Designing an antibody Fv against a bacterial DUF4314 protein

A phenylalanine on a loop of the target, touched by both antibody chains, is the most distinctive residue of this site. The target is a bacterial DUF4314 domain-containing protein, possibly represented here by a single domain. Every structure and outcome below reflects how a computer model sees the interface, and none comes from an experiment.

Target sequence: MSYQKGDRVRLVRMGDDPDPVAPGTEGVVVHTADLYFPGERPQMQVSVNWDNGRSLSCIVPPDVLIRVDSAQP

Starting Fv: VH: DVQLQESGPSLVKPSQTLSLTCSVTGDPIYFDILSWIRKFPGNRLEYMGYVDNEGDTFYNPSLKSRISITRDTSKNQYYLDLNSVTTEDTATYYCANFPLIYWGQGTLVTVSA VL: DIVLTQSPATLSVTPGNSVSLSCRASQSVGNLLHWYQQKSHESPRLLIKYASQRMSGIPSRFSGSGSGTDFTLSINSVETEDFGMYFCQQFHSLLRTFGGGTKLEIK

A model of the two together, with the target as the first chain:
């Protein structure tokens, strides 16, 4: 799944973090970058400005985001 | 098979522009985003910035008015320009891929009158 | 900027003994922290990615632990080839920052 700047996303799951963004929190993607470690499946760093005011990156995988459609009538 | 190598002058005078080239070899997926990092005397490392495969950049705010990072994909080369240098810019300069796995060997640049 | 504070600045050890190196972040970086080794006249070498995941080819005597703000690199039974500088590096922010390093030297 590919993400791009401007996408609205919701956090489904983040790995162990003593101060995680809560699952279900929404935010807007501000930066993405592909990460390639030799011999491993590709990952993406997805930097998000969360609606709760935090700015945290997700690493996908293993973090799980979903893209949320913009408000449609 | 992945290699990065910095090249350029080892001595630059104050107020001049420091210009370095990074030449890369290997699978291009590792070089979609190319970073520059420097190590000062005393072992402090500073991330300088990157350029991506579309030519978009991110620069360390401390350098933003003086730094330019560019690329030439047809030559597999990336460039660092740092304007108006002072002796405080004396450092070993490295290029590296974005996750900072593959690093060049580094090149020492001395800024001295 | 996210500040990474490494301690101690210098750690003297007799080969065969075990050591722990500390890295503390000024704010949570989750597990988005790498550990590097740099020997004299060499480029940094990535040892541990994502706080705890050893890179291929890194001896099992190296291990990383921690998340959030407190991280540890452990070296079990230090060997003479392990002496050099060790840096932590966070990549939670676009501006990657490094700790000031710990020098591991022979006692």
């Amino acid at each position: 799944m590919s993400y791009q700047k401007g996408d609205r996303v919701r956090l489904v799951r983040m790995g162990d973090d003593p101060d995680p963004v809560a699952p279900g929190t929404e935010g807007v993607v501000v930066h993405t970058a592909d990460l390639y470690f030799p011999g491993e499946r590709p990952q993406m760093q997805v930097s998000v400005n969360w609606d709760n005011g935090r700015s945290l990156s997700c690493i996908v995988p293993p973090d799980v985001l979903i893209r949320v459609d913009s408000a449609q009538p | 098979d992945v290699q990065l190598q910095e090249s350029g002058p080892s001595l630059v005078k104050p107020s001049q522009t420091l210009s370095l080239t990074c030449s890369v070899t290997g699978d291009p997926i590792y070089f979609d985003i190319l970073s520059w990092i420097r190590k000062f005397p005393g072992n402090r490392l500073e991330y300088m910035g990157y350029v991506d495969n579309e030519g978009d950049t991110f620069y360390n705010p401390s350098l933003k008015s003086r730094i330019s990072i560019t690329r030439d994909t047809s030559k597999n080369q990336y460039y660092l320009d740092l304007n108006s240098v002072t002796t405080e810019d004396t450092a070993t300069y490295y290029c590296a891929n974005f996750p900072l796995i593959y690093w060049g060997q580094g090149t020492l640049v001395t800024v001295s009158a | 900027d996210i500040v990474l504070t490494q301690s101690p600045a210098t750690l003297s050890v007799t080969p065969g003994n075990s050591v722990s190196l500390s890295c503390r972040a000024s704010q949570s970086v989750g597990n988005l922290l790498h550990w590097y080794q740099q020997k004299s006249h060499e480029s940094p070498r990535l040892l541990i990615k994502y706080a705890s995941q050893r890179m291929s080819g890194i001896p099992s005597r190296f291990s990383g632990s921690g998340s959030g703000t407190d991280f540890t690199l452990s070296i079990n039974s230090v060997e003479t080839e392990d002496f050099g500088m060790y840096f932590c590096q966070q990549f939670h922010s676009l501006l990657r920052t490094f700790g000031g390093g710990t020098k591991l030297e022979i006692k």

Numbering runs sequentially along each chain. Binder residues are marked VH or VL, and unmarked residues belong to the target.

At the start, the loop phenylalanine, Phe37, lies among VH Pro99, VH Ile101, VL Lys49, VL Tyr50 and VL Met55. Its neighbours Tyr36 and Pro38 meet CDR-H1 and CDR-H3 respectively, while CDR-L3 reaches His31 and Gln45 on the strands and Leu56 and Ser57 on another loop. Each mutant is built on and compared with the incumbent, the best design so far.

What happens with tyrosine in place of VH Asp32 and histidine in place of VH Phe98? Predicted affinity is about the same, so the incumbent stays. In CDR-H1, the aspartate only grazes Tyr36, and the tyrosine finds no steady partner. In CDR-H3, histidine keeps the phenylalanine's contact with Ala33 but gives up Leu35.

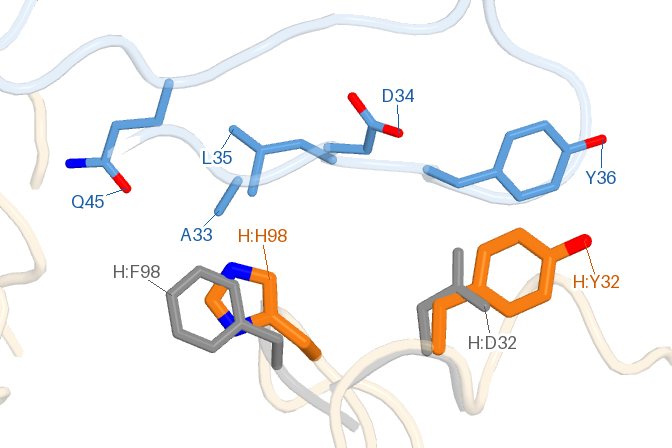
Tyrosine in place of VH Asp32 and histidine in place of VH Phe98 near Ala33, Leu35 and Tyr36, with old side chains gray, new ones orange and target residues blue. The close-ups each come from a single predicted structure, whose polar contacts are dashed; the text follows the consensus of the predictions, so the two can differ.

How does threonine fare in place of VH Tyr102? It lowers predicted affinity and is dropped. The CDR-H3 tyrosine rests against Pro38, whereas threonine makes no lasting contact. Aromatic rings sit well against proline, and threonine is probably too short to stand in.

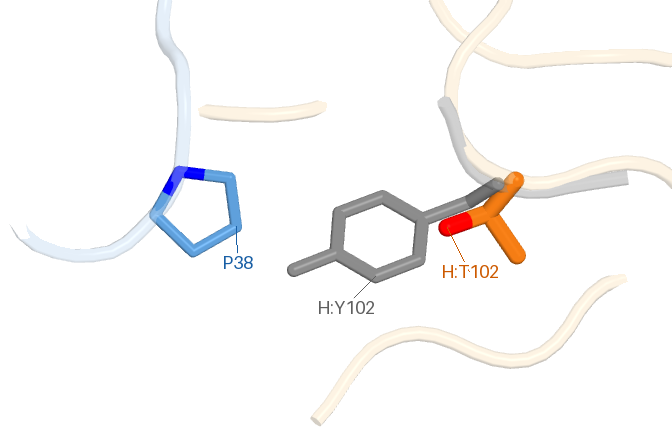
Threonine in place of VH Tyr102, shown with the target's Pro38.

What follows from proline in place of VH Ile33 and serine in place of VL Lys49? Predicted affinity is lower, and neither edit is kept. Proline in CDR-H1 still touches Ala33. The framework lysine, however, lies along Phe37 and forms a salt bridge with Glu40, while serine merely brushes Phe37. That loss is a plausible cause, though the proline may share the blame.

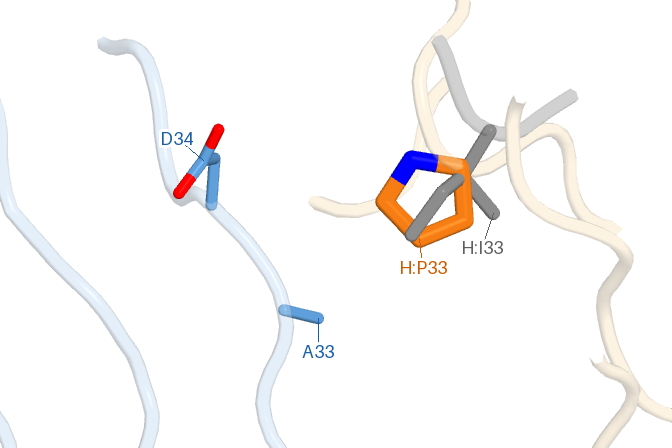
Proline in place of VH Ile33, beside Ala33 and Asp34.

What about lysine in place of VH Ile29 with valine in place of VH Ile101? Predicted affinity hardly moves, and the incumbent stands. Lysine in CDR-H1 leans on Tyr36 as isoleucine does, presumably through its hydrocarbon stem. Valine in CDR-H3 preserves the nonpolar contact with Phe37 and also meets Pro38.

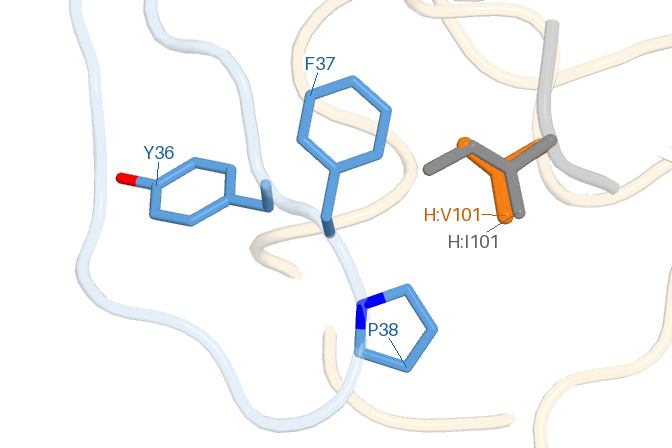
Valine in place of VH Ile101, near Tyr36, Phe37 and Pro38.

How does a mutant with tyrosine in place of VL Lys49 and arginine in place of VL Tyr50 compare? Its predicted affinity is lower, so it is set aside. The new tyrosine touches Phe37 and hydrogen-bonds to Glu40, while the CDR-L2 arginine takes over the salt bridge and keeps a hydrogen bond to Gln43. Gone is the packing of VL Tyr50 against Phe37, Gln43 and Ile59, which the polar links may be unable to replace.

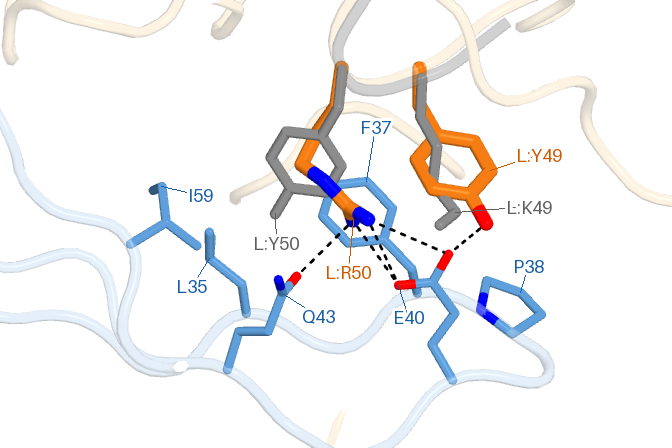
Tyrosine in place of VL Lys49 and arginine in place of VL Tyr50, with Phe37, Glu40, Gln43 and Ile59.

On the other chain, what does arginine do in place of VH Tyr50? It leaves predicted affinity essentially unchanged and is not adopted. Both side chains lie against His31 and hydrogen-bond to it, so this CDR-H2 position does not seem to require a ring.

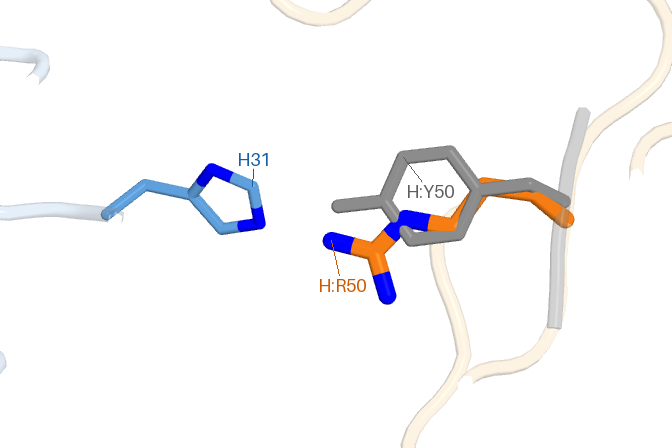
Arginine in place of VH Tyr50, next to the target's His31.

What comes of phenylalanine in place of VH Tyr30 and arginine in place of VH Ile101? The pair gives lower predicted affinity and is discarded. The CDR-H1 phenylalanine keeps Tyr36 and adds Pro38, and arginine still touches Phe37, but VL Tyr50 loses its contact with that ring. A long, charged side chain may disturb the nonpolar cluster there, although neither edit is tested alone.

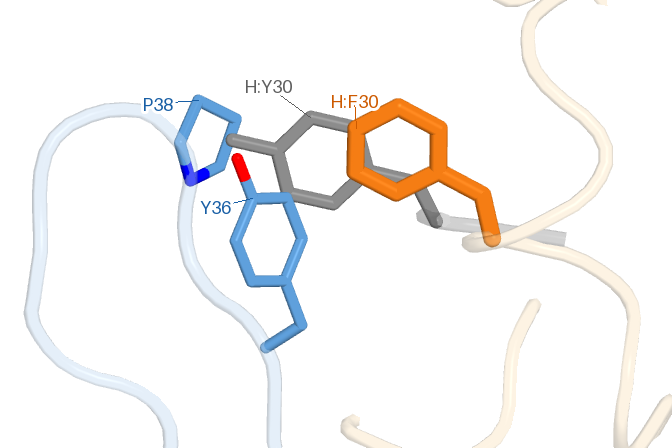
Phenylalanine in place of VH Tyr30, with Tyr36 and Pro38.

And serine in place of VH Asp32, together with valine in place of VH Ile101? Predicted affinity is level with that of the incumbent, which remains. Serine gives up only a faint touch on Tyr36. Valine again reaches both Phe37 and Pro38, suggesting that a slightly smaller branched side chain serves about equally well.

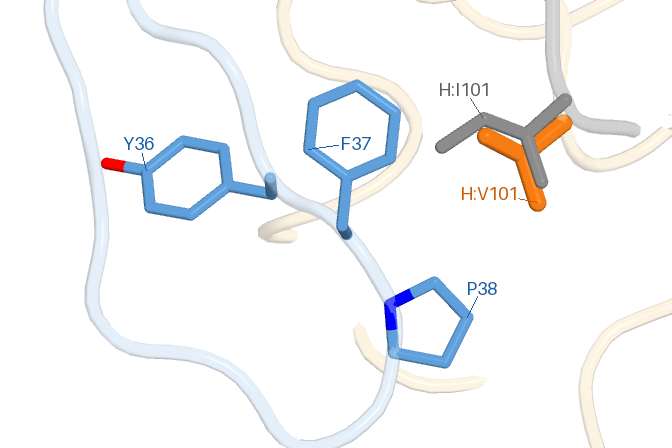
Valine in place of VH Ile101, alongside the target loop from Tyr36 to Pro38.

What is the effect of lysine in place of VL Leu32? There is little change in predicted affinity, and leucine stays. The CDR-L1 lysine retains the contact with Ile59, adds Cys58 and forms a salt bridge with Asp63, while VH Tyr102 slips off Pro38. The new ion pair may only just repay the cost of shedding water.

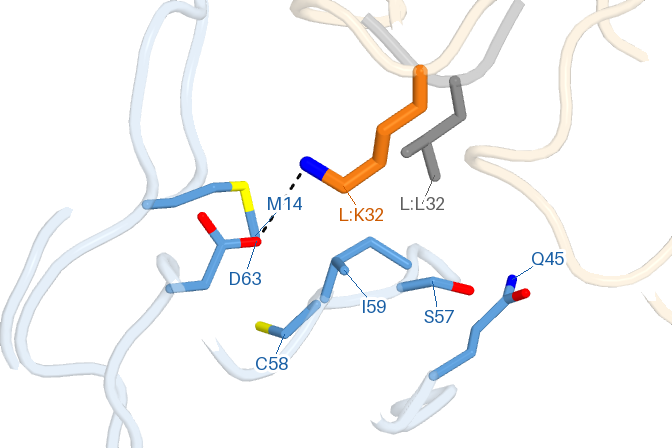
Lysine in place of VL Leu32, near Cys58, Ile59 and Asp63.

How does asparagine fare in place of VL His92? Predicted affinity is higher, and this mutant becomes the incumbent. The CDR-L3 histidine touches Leu56 and hydrogen-bonds to Ser57 through its own backbone. Asparagine keeps both interactions, and its side chain adds hydrogen bonds to the backbone of Ser55 and Ser57 and to the Ser57 side chain. A compact amide, able to both donate and accept, appears well matched to this loop's exposed polar groups.

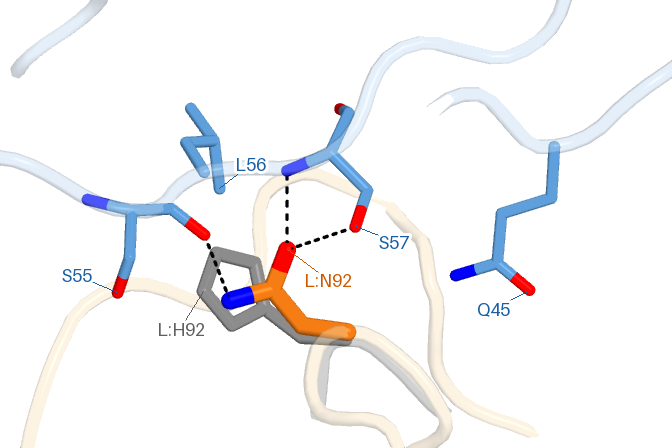
Asparagine in place of VL His92, with Ser55, Leu56 and Ser57.

What happens with phenylalanine in place of VL Asn92? Predicted affinity is far lower, and asparagine is retained. The Leu56 contact and the bond from the binder's backbone to Ser57 survive, but the side-chain hydrogen bonds to Ser55 and Ser57 vanish. A nonpolar ring cannot supply them, which probably accounts for much of the drop.

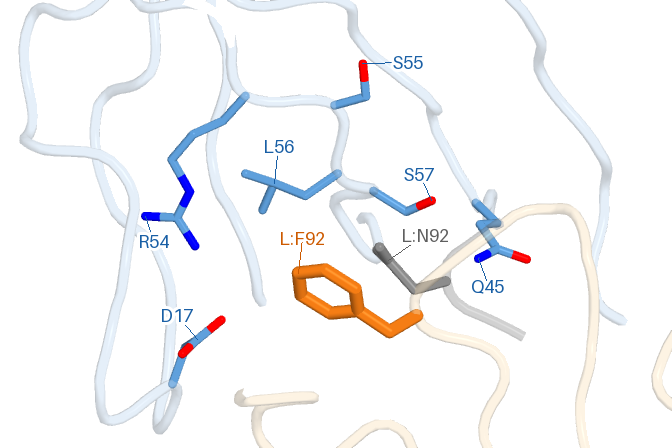
Phenylalanine in place of VL Asn92, near Asp17 and the stretch from Arg54 to Ser57.

What do lysine in place of VH Ile29 and valine in place of VH Ile101 do on this incumbent? Once more predicted affinity is about the same, and neither is carried forward. Lysine maintains the Tyr36 contact, and valine holds Phe37 while adding Pro38. Elsewhere, VH Tyr30 leaves Pro38 and VL Met55 leaves Phe37.

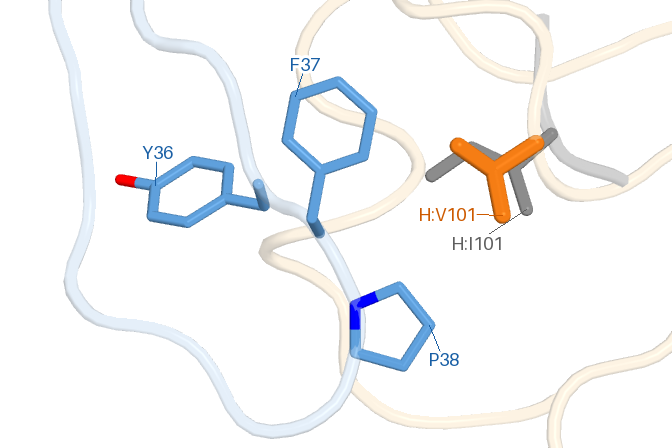
Valine in place of VH Ile101, drawn with Tyr36, Phe37 and Pro38.

What results from phenylalanine in place of both VH Tyr50 and VH Tyr102? The mutant roughly matches the incumbent in predicted affinity and does not replace it. VH Phe50 trades a hydrogen bond to His31 for simple packing, and VH Phe102 sits on Pro38 as tyrosine does. Both hydroxyls look dispensable.

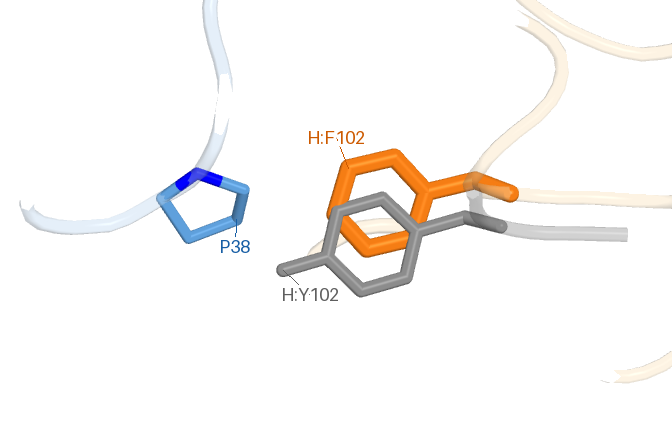
Phenylalanine in place of VH Tyr102, beside the target's Pro38.

How about lysine in place of VH Pro99 with tryptophan in place of VL Tyr50? Much lower predicted affinity rules the pair out. In CDR-H3, lysine meets Leu35 and Tyr36 instead of Phe37. Tryptophan keeps Phe37 and Ile59 and adds Leu35, but loses Gln43, hydrogen bond included. Hydrogen bonds from VL Asn92 to the Ser57 side chain and from VL Arg96 to Gln45 also disappear. The bulkier residues may shift the whole fit, though their effects cannot be separated.

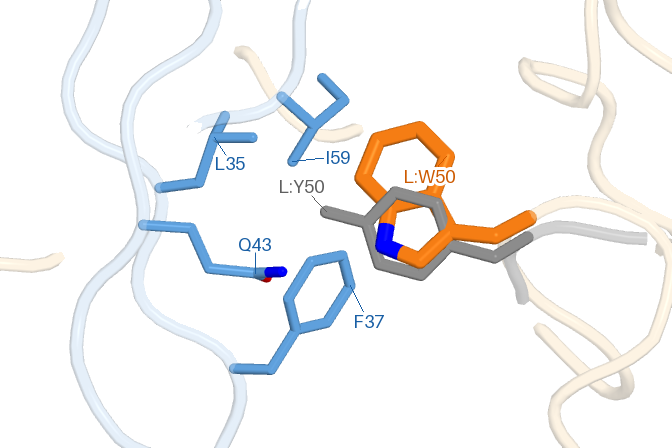
Tryptophan in place of VL Tyr50, among Leu35, Phe37, Gln43 and Ile59.

What follows from glutamate in place of VH Ile33 and phenylalanine in place of VL Met55? Together they give higher predicted affinity, and both pass into the new incumbent. Where isoleucine scarcely reaches Ala33, glutamate hydrogen-bonds to His31. In CDR-L2, phenylalanine extends methionine's contact with Phe37 to Pro38. VH Asp32 also gains a hydrogen bond to the backbone of Asp34, despite their like charges. The added polar links, the broader aromatic packing or both could be responsible.

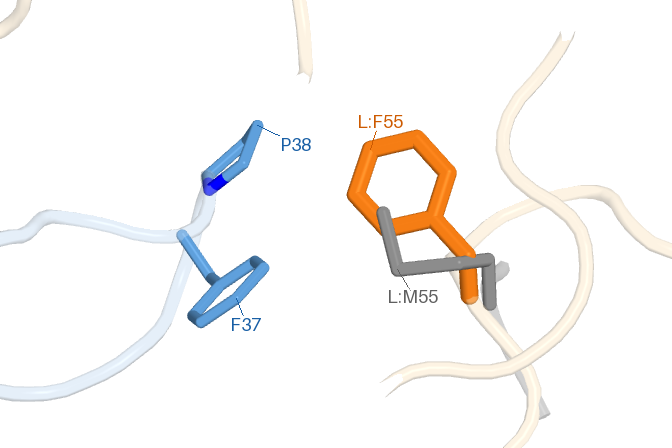
Phenylalanine in place of VL Met55, with Phe37 and Pro38.

In this setting, how does phenylalanine do in place of VL Asn92? Again predicted affinity is far lower, and the edit is rejected. The ring touches Leu56 and the binder's backbone still bonds to Ser57, but the amide's hydrogen bonds to that serine are lost, as is a bond from VL Gly30 to Asp17. The repeat supports the inference that this spot needs a polar partner.

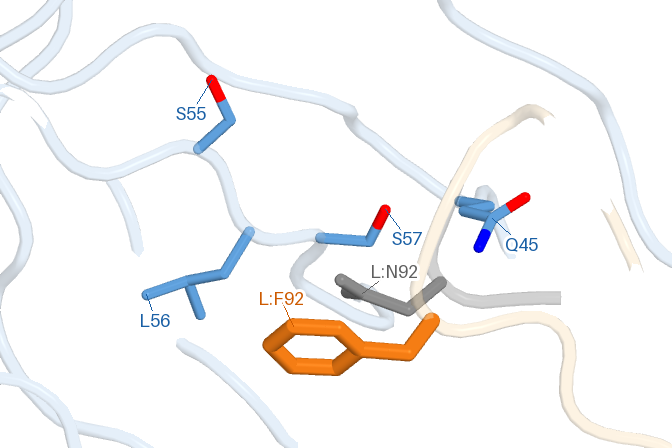
Phenylalanine in place of VL Asn92, beside Gln45, Ser55, Leu56 and Ser57.

What does glutamine do in place of VH Tyr50? Predicted affinity barely differs, so tyrosine stays. Glutamine only skims His31, giving up the tyrosine's packing and hydrogen bond, while VL Arg96 regains its bond to Gln45. As with arginine and phenylalanine, the position appears tolerant.

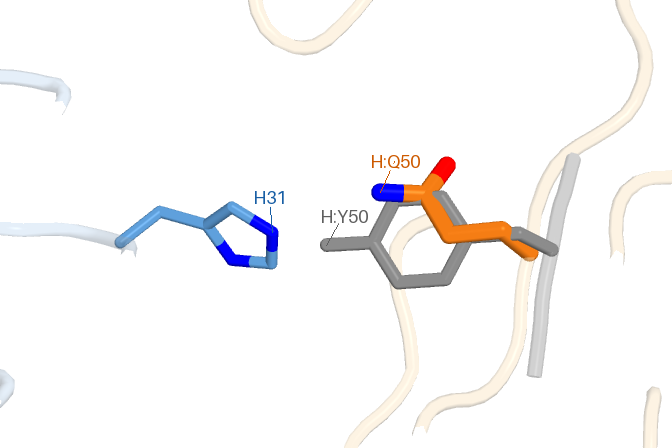
Glutamine in place of VH Tyr50, shown with His31.

The best design overall has glutamate in place of VH Ile33, phenylalanine in place of VL Met55 and asparagine in place of VL His92. Its predicted affinity is far higher than that of the starting Fv, and its interface is modelled with confidence.

Final Fv: VH: DVQLQESGPSLVKPSQTLSLTCSVTGDPIYFDELSWIRKFPGNRLEYMGYVDNEGDTFYNPSLKSRISITRDTSKNQYYLDLNSVTTEDTATYYCANFPLIYWGQGTLVTVSA VL: DIVLTQSPATLSVTPGNSVSLSCRASQSVGNLLHWYQQKSHESPRLLIKYASQRFSGIPSRFSGSGSGTDFTLSINSVETEDFGMYFCQQFNSLLRTFGGGTKLEIK

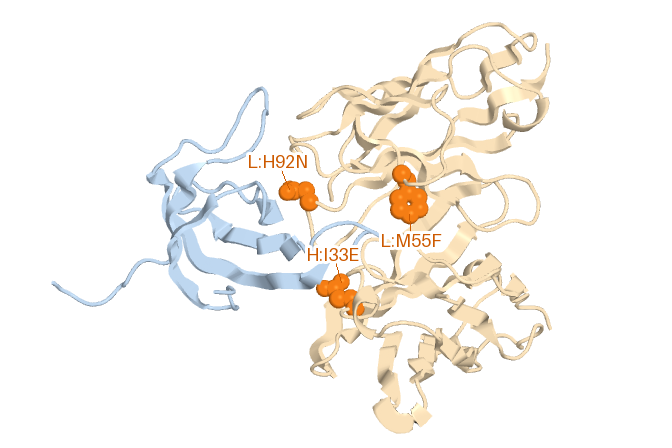
The whole final complex, with the target pale blue, the binder pale orange and side chains that differ from the start as orange spheres.

Against this target, the predictions most clearly favor a small amide at VL position 92, hydrogen-bonded to the loop around Ser57. Around Phe37 and Pro38 they favor a largely nonpolar enclosure: VH Pro99, isoleucine or valine at VH 101, an aromatic ring at VH 102, and VL Phe55. The evidence for VL Phe55 is shared with VH Glu33, a polar partner for His31, and contacts only partly explain the preference at VH 102, since the best design lacks that residue's contact with Pro38. VL Lys49 and VL Tyr50 appear to complete the enclosure while bonding to Glu40 and Gln43 respectively. VH 29, VH 32, VH 50 and VL 32 tolerate the replacements tried.

The predictions argue against phenylalanine at VL 92 and threonine at VH 102. Less certainly, because these edits come in pairs, they also discourage long, positively charged side chains at VH 99 or VH 101 and the replacement of VL Lys49 or VL Tyr50.